# Designing a minibinder for a DUF3846 domain-containing protein

The target is a DUF3846 domain-containing protein from Actinomycetes.

Target sequence: MANAILITPTGDVTEEQVNGLEDFQQHVGGYVEALSSDDGDHTIWLNEEGKIAGLPVNSKGHRIVHELTILAPDDVIVGPVLITGDLADDGETYLPPTKALRERLGLDD

Starting binder sequence: SNFFAIPLGRKRIRMYGAEEVVEEKGRLSRELNELLERYRREGISKADQKALGVAAALLAEVAKKMGDEEIAEMVEKIREFLKWVESQ

Folding the sequences together gives this model.
């Protein structure tokens, strides 16, 4: 069952199953940086070196990330954006993104 | 508010993967101790609690993969700290 949403710089939105650090790295293409959403419902995974590496701007990801957490207005989001829900009670797995976020991104069934 | 990024390298940045975490464990342990002491003195936001939980989850993966007891001890320190926060 998918527990993550991937937003690519080309604007594609896909659901993914991610299981740990290697999967996060694969989807973001390098070092991971994790940001917690302000409401605590999501973890946002980004390429920590994306700006230095010159990754393309992610317009859709940028809007979503700035909706989920307070960042400087000029903090441009680049590269793939991977979003999981909160860390589960087991301390090891991640809940899927909320229904509201899935609906926001057109993924609701 | 991030706690910190735990690097996972592609081949060209391999030094930031599980092996690099093990190589840097002395520094990470010192930084963790300083961070937890600061959180005890100043308090910790809910967002930072969640980030710390994620860091523990990622370090636990490294500890299991590499068989490294010092990293496992860092995970335990984080989890004990978070339990202490919940008990207040």
């Amino acid at each position: 069952m998918a527990n993550a949403i991937l937003i690519t710089p080309t604007g594609d939105v896909t659901e993914e199953q991610v299981n740990g650090l290697e999967d996060f790295q694969q989807h973001v293409g390098g070092y991971v940086e994790a940001l917690s959403s302000d409401d605590g419902d999501h973890t946002i995974w980004l390429n920590e070196e994306g700006k230095i590496a010159g990754l393309p701007v992610n317009s859709k990801g940028h809007r979503i990330v700035h909706e989920l957490t307070i960042l400087a207005p000029d903090d441009v989001i680049v590269g793939p954006v991977l979003i999981t829900g909160d860390l589960a009670d087991d301390g090891e797995t991640y809940l899927p993104p909320t229904k509201a976020l899935r609906e926001r991104l057109g993924l609701d069934d | 508010s991030n706690f910190f990024a735990i690097p996972l390298g592609r081949k060209r940045i391999r030094m930031y993967g599980a092996e690099e975490v093990v190589e840097e464990k002395g520094r990470l342990s010192r930084e963790l101790n300083e961070l937890l002491e600061r959180y005890r003195r100043e308090g910790i936001s809910k967002a930072d609690q969640k980030a710390l939980g994620v860091a523990a989850a990622l370090l636990a993966e490294v500890a299991k993969k590499m068989g490294d007891e010092e990293i496992a001890e860092m995970v335990e320190k984080i989890r004990e700290f978070l339990k202490w926060v919940e008990s207040q």

All structures here are models, and their effects on binding are estimates that no experiment has tested.

1. Does predicted binding get worse or better with the binder replacement I13V? Better, most likely. On the binder's first strand, I13 only grazes target Y31. With valine the binder shifts, and its backbone at position 13 hydrogen-bonds to that of target A34. Binder K11 also gains a backbone pairing with target S36, a salt bridge to D38 and a hydrogen bond to T69. The smaller side chain may help the two proteins align their strands. I13V enters the working design.

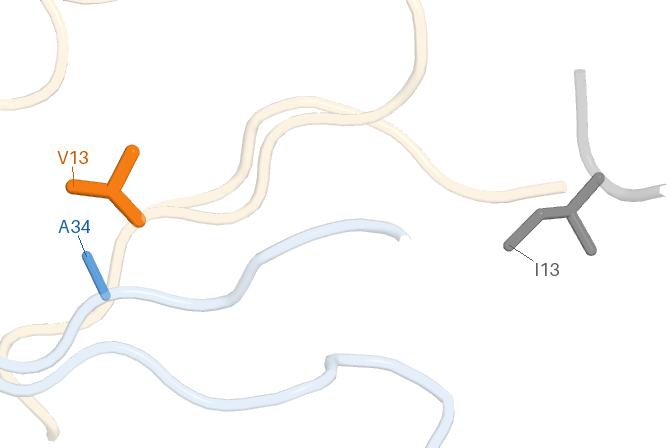
I13V beside target A34, with the old binder laid onto the new pose, the old side chain gray, the new one orange and the target blue. Each close-up shows one of several predicted models, with close polar atoms joined by dashes; the description keeps to bonds found in a majority of the models.

2. How does K11S fare against the working design? About equally, by prediction, so it is not kept. Serine in this binder loop only brushes target A34, L35 and S36, giving up lysine's bonds to S36, D38, T69 and I70. Those bonds appear dispensable, perhaps because exposed polar groups are nearly as well served by water.

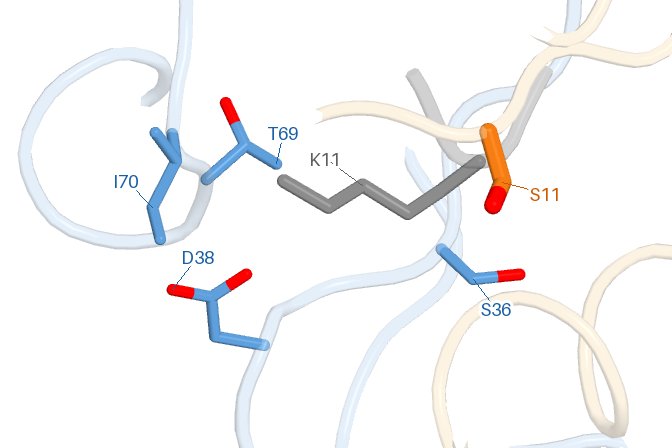
K11S with target S36, D38, T69 and I70.

3. Will A57M let the binder engage the target more strongly? No, far less strongly in the model, and alanine stays. A57, on the binder's second helix, rests against target L87, whereas the methionine variant finds no reliable placement. A plausible reading is that this close fit has room for a methyl group but not a long side chain.

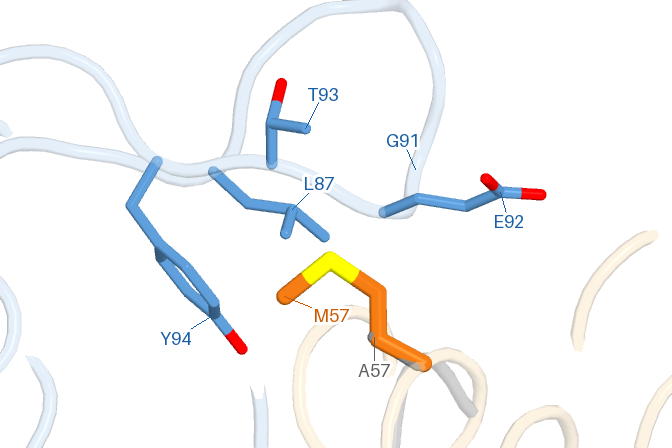
A57M laid onto the earlier pose, near target L87, G91 and Y94.

4. What would you expect if V13H were applied to the binder? Expect weaker binding, so valine stays. Histidine makes no lasting target contact, and the backbone bond to target A34 disappears, as do binder K11's links to target S36, D38 and T69. The larger, polar ring probably disturbs the strand pairing.

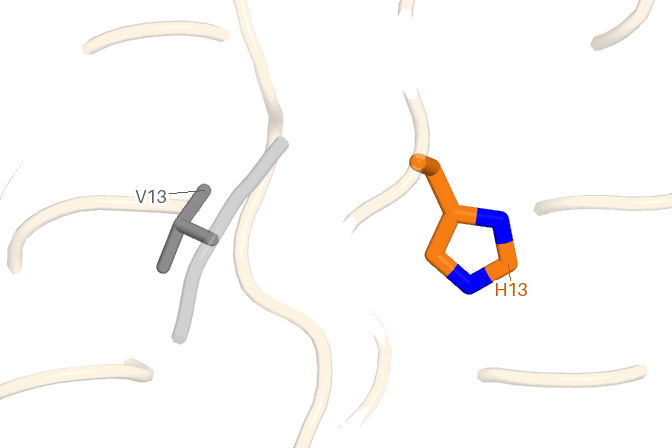
V13H, with the old binder laid onto the new pose.

5. Does a variant with V13I, K46E and K83E bind more tightly than the working design? No, it is predicted to bind less tightly and is dropped. Isoleucine keeps the backbone bond to target A34 this time. On the binder's second helix, K46E loses a faint contact with target D39 and G40, while position 83 on the third has no stable contact either way. Glutamate may be repelled by D39, but the replacements cannot be judged separately.

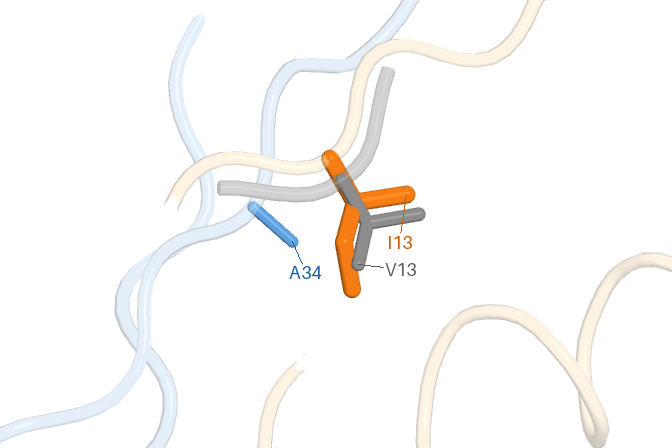
V13I beside target A34.

6. Is binding expected to get worse or better with R14Q? Most likely neither, and arginine remains. On the binder's strand, R14 lies against target E33 and E48 and forms salt bridges with them. Glutamine preserves the packing and hydrogen-bonds to E48, suggesting that a long polar side chain can serve here without a charge.

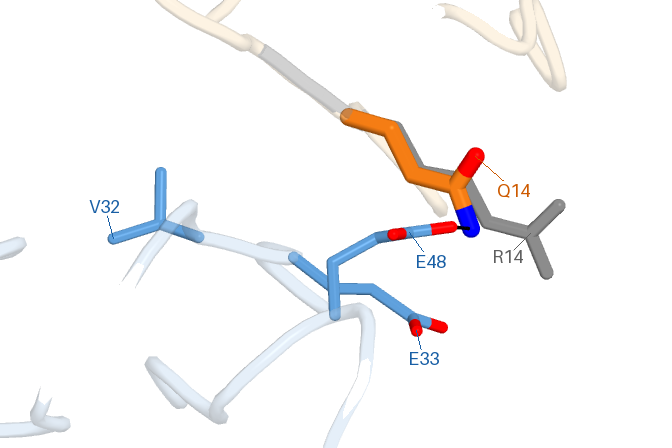
R14Q with target V32, E33 and E48.

7. How does the combination of R12W, A51Y and E61V fare? Far worse in the prediction, and it is discarded. In the working design, loop residue R12 forms salt bridges with target E33 and D75. On the binder's second helix, the A51 backbone hydrogen-bonds to target S36, and binder E61 bonds to the backbone of target L21. The variant has no dependable bound arrangement. Added bulk or lost polar bonds could be responsible.

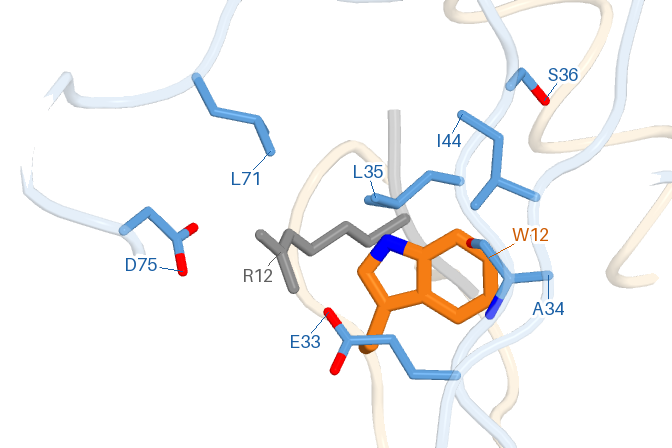
R12W laid onto the earlier pose, near target E33, L35 and D75.

8. Will E20Y strengthen the binder's hold? No, the modeled hold is about as strong, so glutamate stays. This position on the first helix loses its hydrogen bond to target Y31, and tyrosine finds no regular partner. Meanwhile, binder K11 settles against target L35, and binder K46 against target D39 and G40. Either the lost bond matters little or these gains offset it.

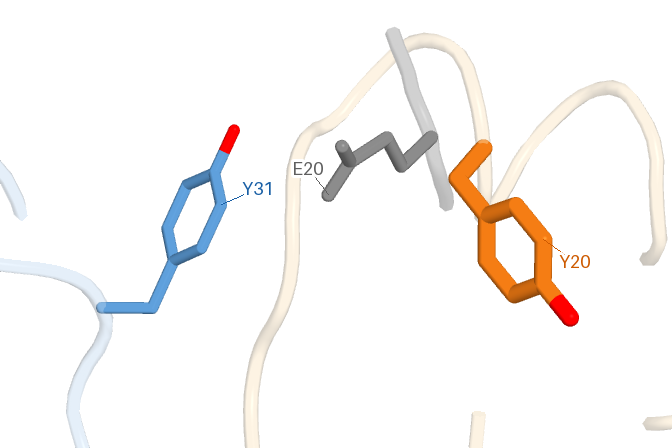
E20Y beside target Y31.

9. What would you expect from V13R, K50N and V54E together? Expect much weaker binding; none is kept. The variant cannot be placed with confidence. Beforehand, binder V13 pairs with target A34, while on the second helix K50 forms a salt bridge with target D86 and V54 leans on target W45. Burying a charge against tryptophan is probably costly, though crowding the strand or removing lysine's charge could also contribute.

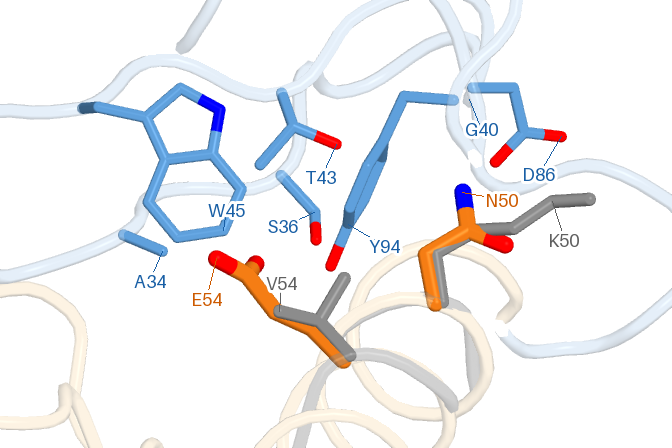
V54E and K50N laid onto the earlier pose, near target G40, W45 and D86.

10. Do V13I, G17Y and G53L give tighter binding than the working design? No, computed binding is looser, and they are set aside. In the binder, loop residue Y17 gains packing against target Q25 and Y31, while helix residue L53 only skims target L87, as glycine does. However, backbone pairing with target A34 and S36 is lost, and binder R14 leaves target E33. The new packing seemingly cannot repay a loosened strand.

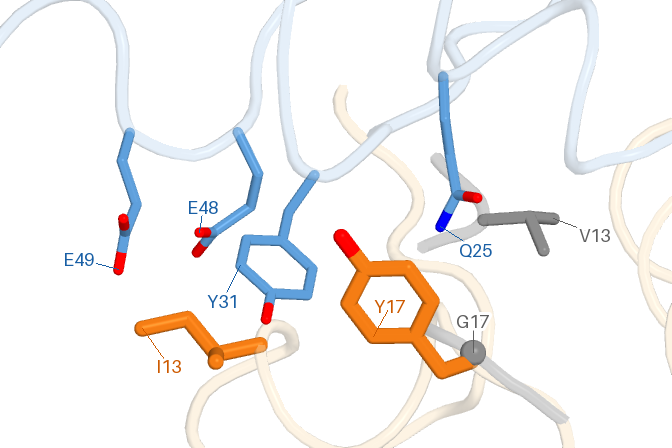
V13I and G17Y near target Q25, Y31, E48 and E49, with the old binder laid onto the new pose.

11. Does Y16P make predicted binding worse or better? Better, most likely. In the loop just after the binder's strand, tyrosine touches target Y31 and E48 and hydrogen-bonds to the latter. Proline keeps only the Y31 contact, so contacts alone do not explain the gain. Its ring restricts the backbone and may hold the loop in a suitable shape. Y16P joins the working design.

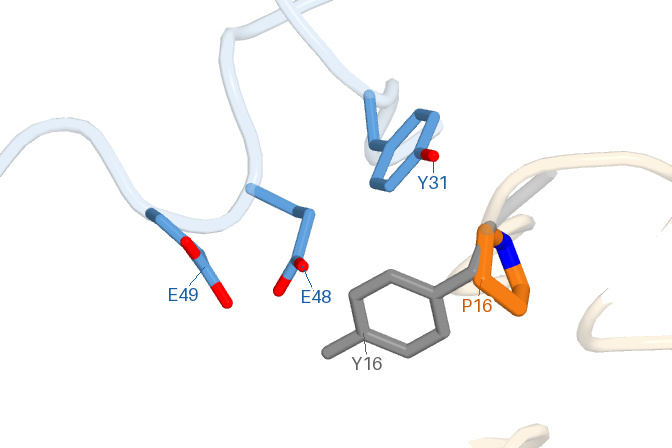
Y16P with target Y31, E48 and E49.

12. How do M15A, A51L and E61K compare with the working design? They fare worse in the model and are not adopted. On the binder's strand, A15 preserves methionine's contact with target L21 and backbone pairing with V32. Binder L51 adds packing against target A34, L35 and S36. But binder K61 loses glutamate's grip on target G20 and L21, binder L58 leaves target L21 and F24, and binder K11 releases target T69. Loosening the second helix from that hydrophobic patch may be the main cost.

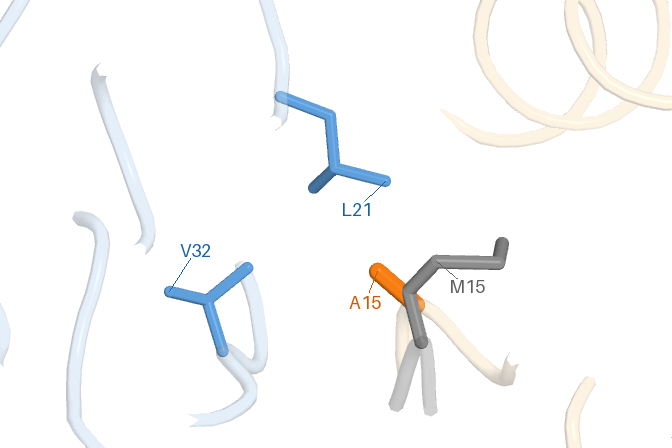
M15A with target L21 and V32.

13. Will R12I, P16Y and G17L let the binder engage more strongly? No, less strongly by prediction, so these loop replacements are dropped. Isoleucine still touches target L35 but cannot make arginine's salt bridges to E33 and D75. Binder Y16 and L17 lie against target Y31, and binder R10 gains target L71, while binder K11 loses target D38 and T69. Undoing the helpful proline and removing the charge at position 12 are both plausible causes.

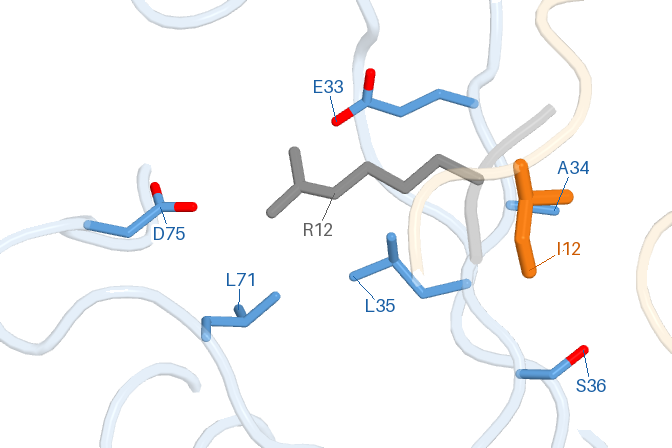
R12I with target E33, L35, L71 and D75.

14. What would you expect from M15I, E61L and R79M? Expect far weaker binding, which leaves the working design unchanged. No convincing complex emerges. Originally, binder M15 and E61 both meet target L21, and R79 on the binder's third helix hydrogen-bonds to the backbone of target G91. The nonpolar replacements at 61 and 79 cannot reproduce those positions' hydrogen bonds, and branched isoleucine may fit poorly, but no single cause is isolated.

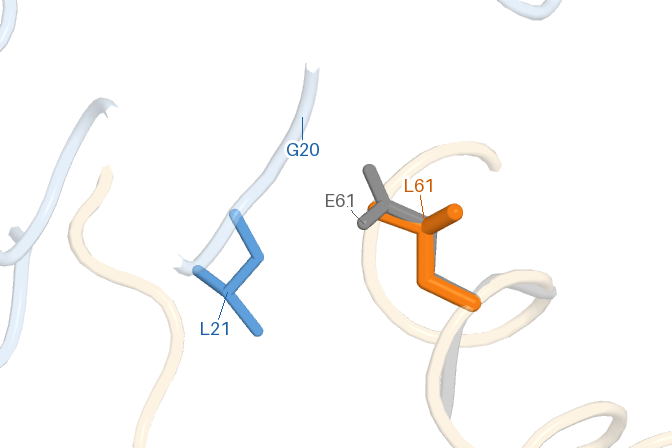
E61L laid onto the earlier pose, near target G20 and L21.

15. Does the variant with K11L, N33D and R40K bind more tightly? Yes, it is predicted to bind far more tightly, and all three join the working design. Leucine gives up lysine's bonds to target D38 and T69 and only brushes A34 and L35. Nearby, binder L8 now rests on target L71 and A72, and binder R10 on target L35, although binder R79 loses target G91. Positions 33 and 40, on the first helix, have no consistent target contact before or after. Better seating of the loop is a reasonable inference, but the credit belongs to the set.

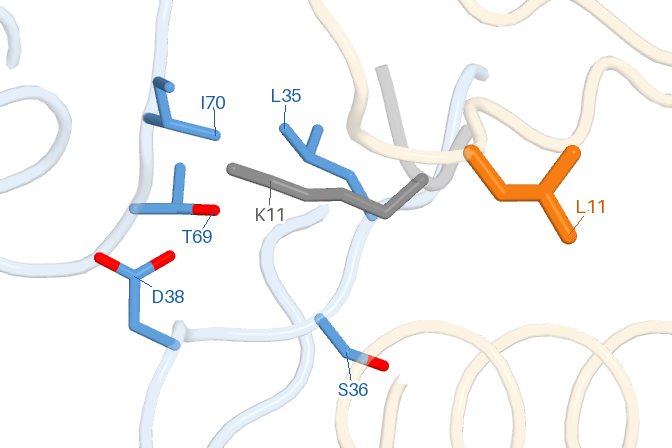
K11L with target L35, S36, D38, T69 and I70.

16. Does modeled binding get worse or better with L8M, E61S and K65R? Most likely neither, so they are not carried forward. Methionine in the binder's loop covers target I70, L71 and A72 as leucine does, and arginine on the second helix preserves the salt bridge to target E22. Serine loses the contacts with target G20 and L21, suggesting that binder E61 is not essential, at least in this combination.

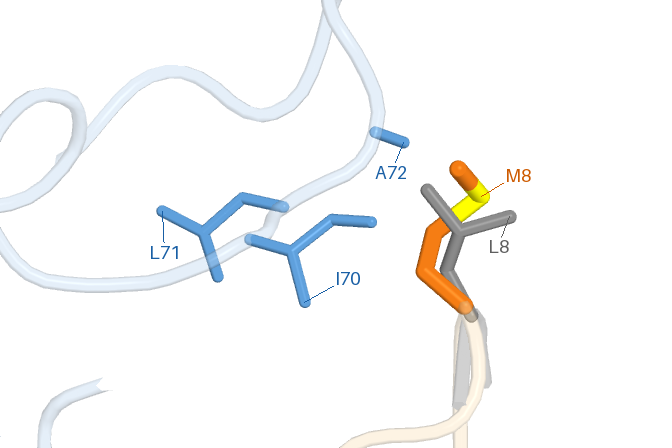
L8M with target I70, L71 and A72.

17. How does R12P fare against the working design? Far worse, by prediction, and arginine stays. Proline still touches target E33, but the salt bridges to E33 and D75 vanish. Binder L8 also leaves target L71 and A72, and binder R10 leaves target I70. Proline here probably both removes a useful charge and bends the loop away from its hydrophobic partners.

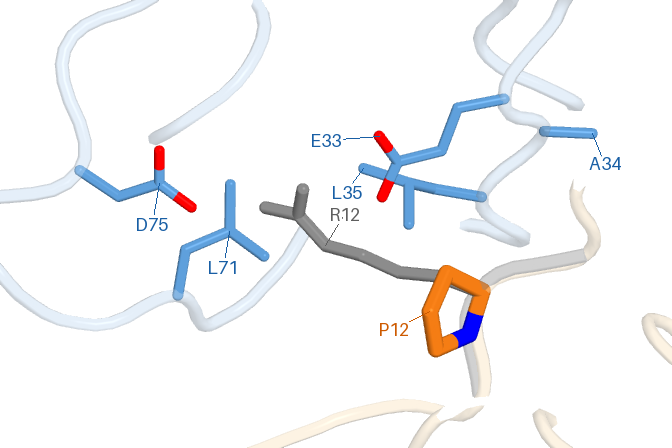
R12P with target E33, L35, L71 and D75.

The best design overall comes from round 15. It carries K11L, I13V, Y16P, N33D and R40K, has a confidently modeled interface, and is predicted to bind far better than the starting binder.

Final binder sequence: SNFFAIPLGRLRVRMPGAEEVVEEKGRLSRELDELLERYKREGISKADQKALGVAAALLAEVAKKMGDEEIAEMVEKIREFLKWVESQ

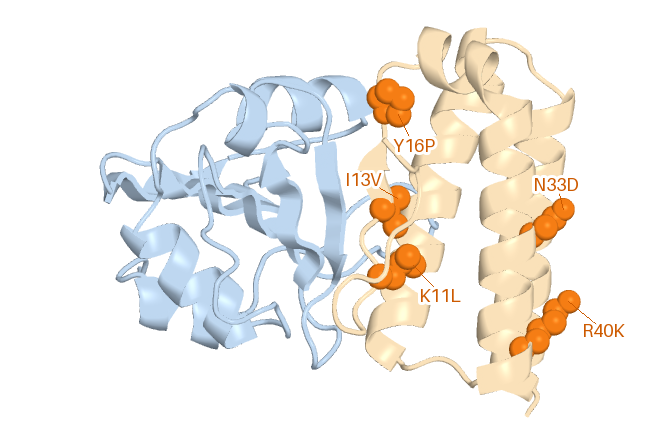
The final complex, with the target pale blue, the binder pale orange and side chains that differ from the start as orange spheres.

What does this target want from a binder? The predictions favor a strand whose backbone pairs with target A34 and V32 through binder positions 13 and 15, with compact valine at 13 and proline following at 16. They favor arginine at binder position 12 for the acidic target residues E33 and D75, while position 14 accepts arginine or glutamine. In the preceding loop, leucine or methionine at 8 covers target I70, L71 and A72. Position 11 needs no charge, and in the final model it is binder R10 that reaches target D38 and T69.

Along the binder's second helix, the favored design sets hydrophobic V54 and L58 against target W45, with L58 also covering target L21 and F24, and keeps small A57 against target L87. Positive side chains at binder positions 50 and 65 meet target D86 and E22, respectively. The predictions argue against methionine at 57, histidine at 13 and proline at 12. They also caution against a charge at 54, bulk at 51 and nonpolar or positive side chains at 61, though those appear only alongside other replacements.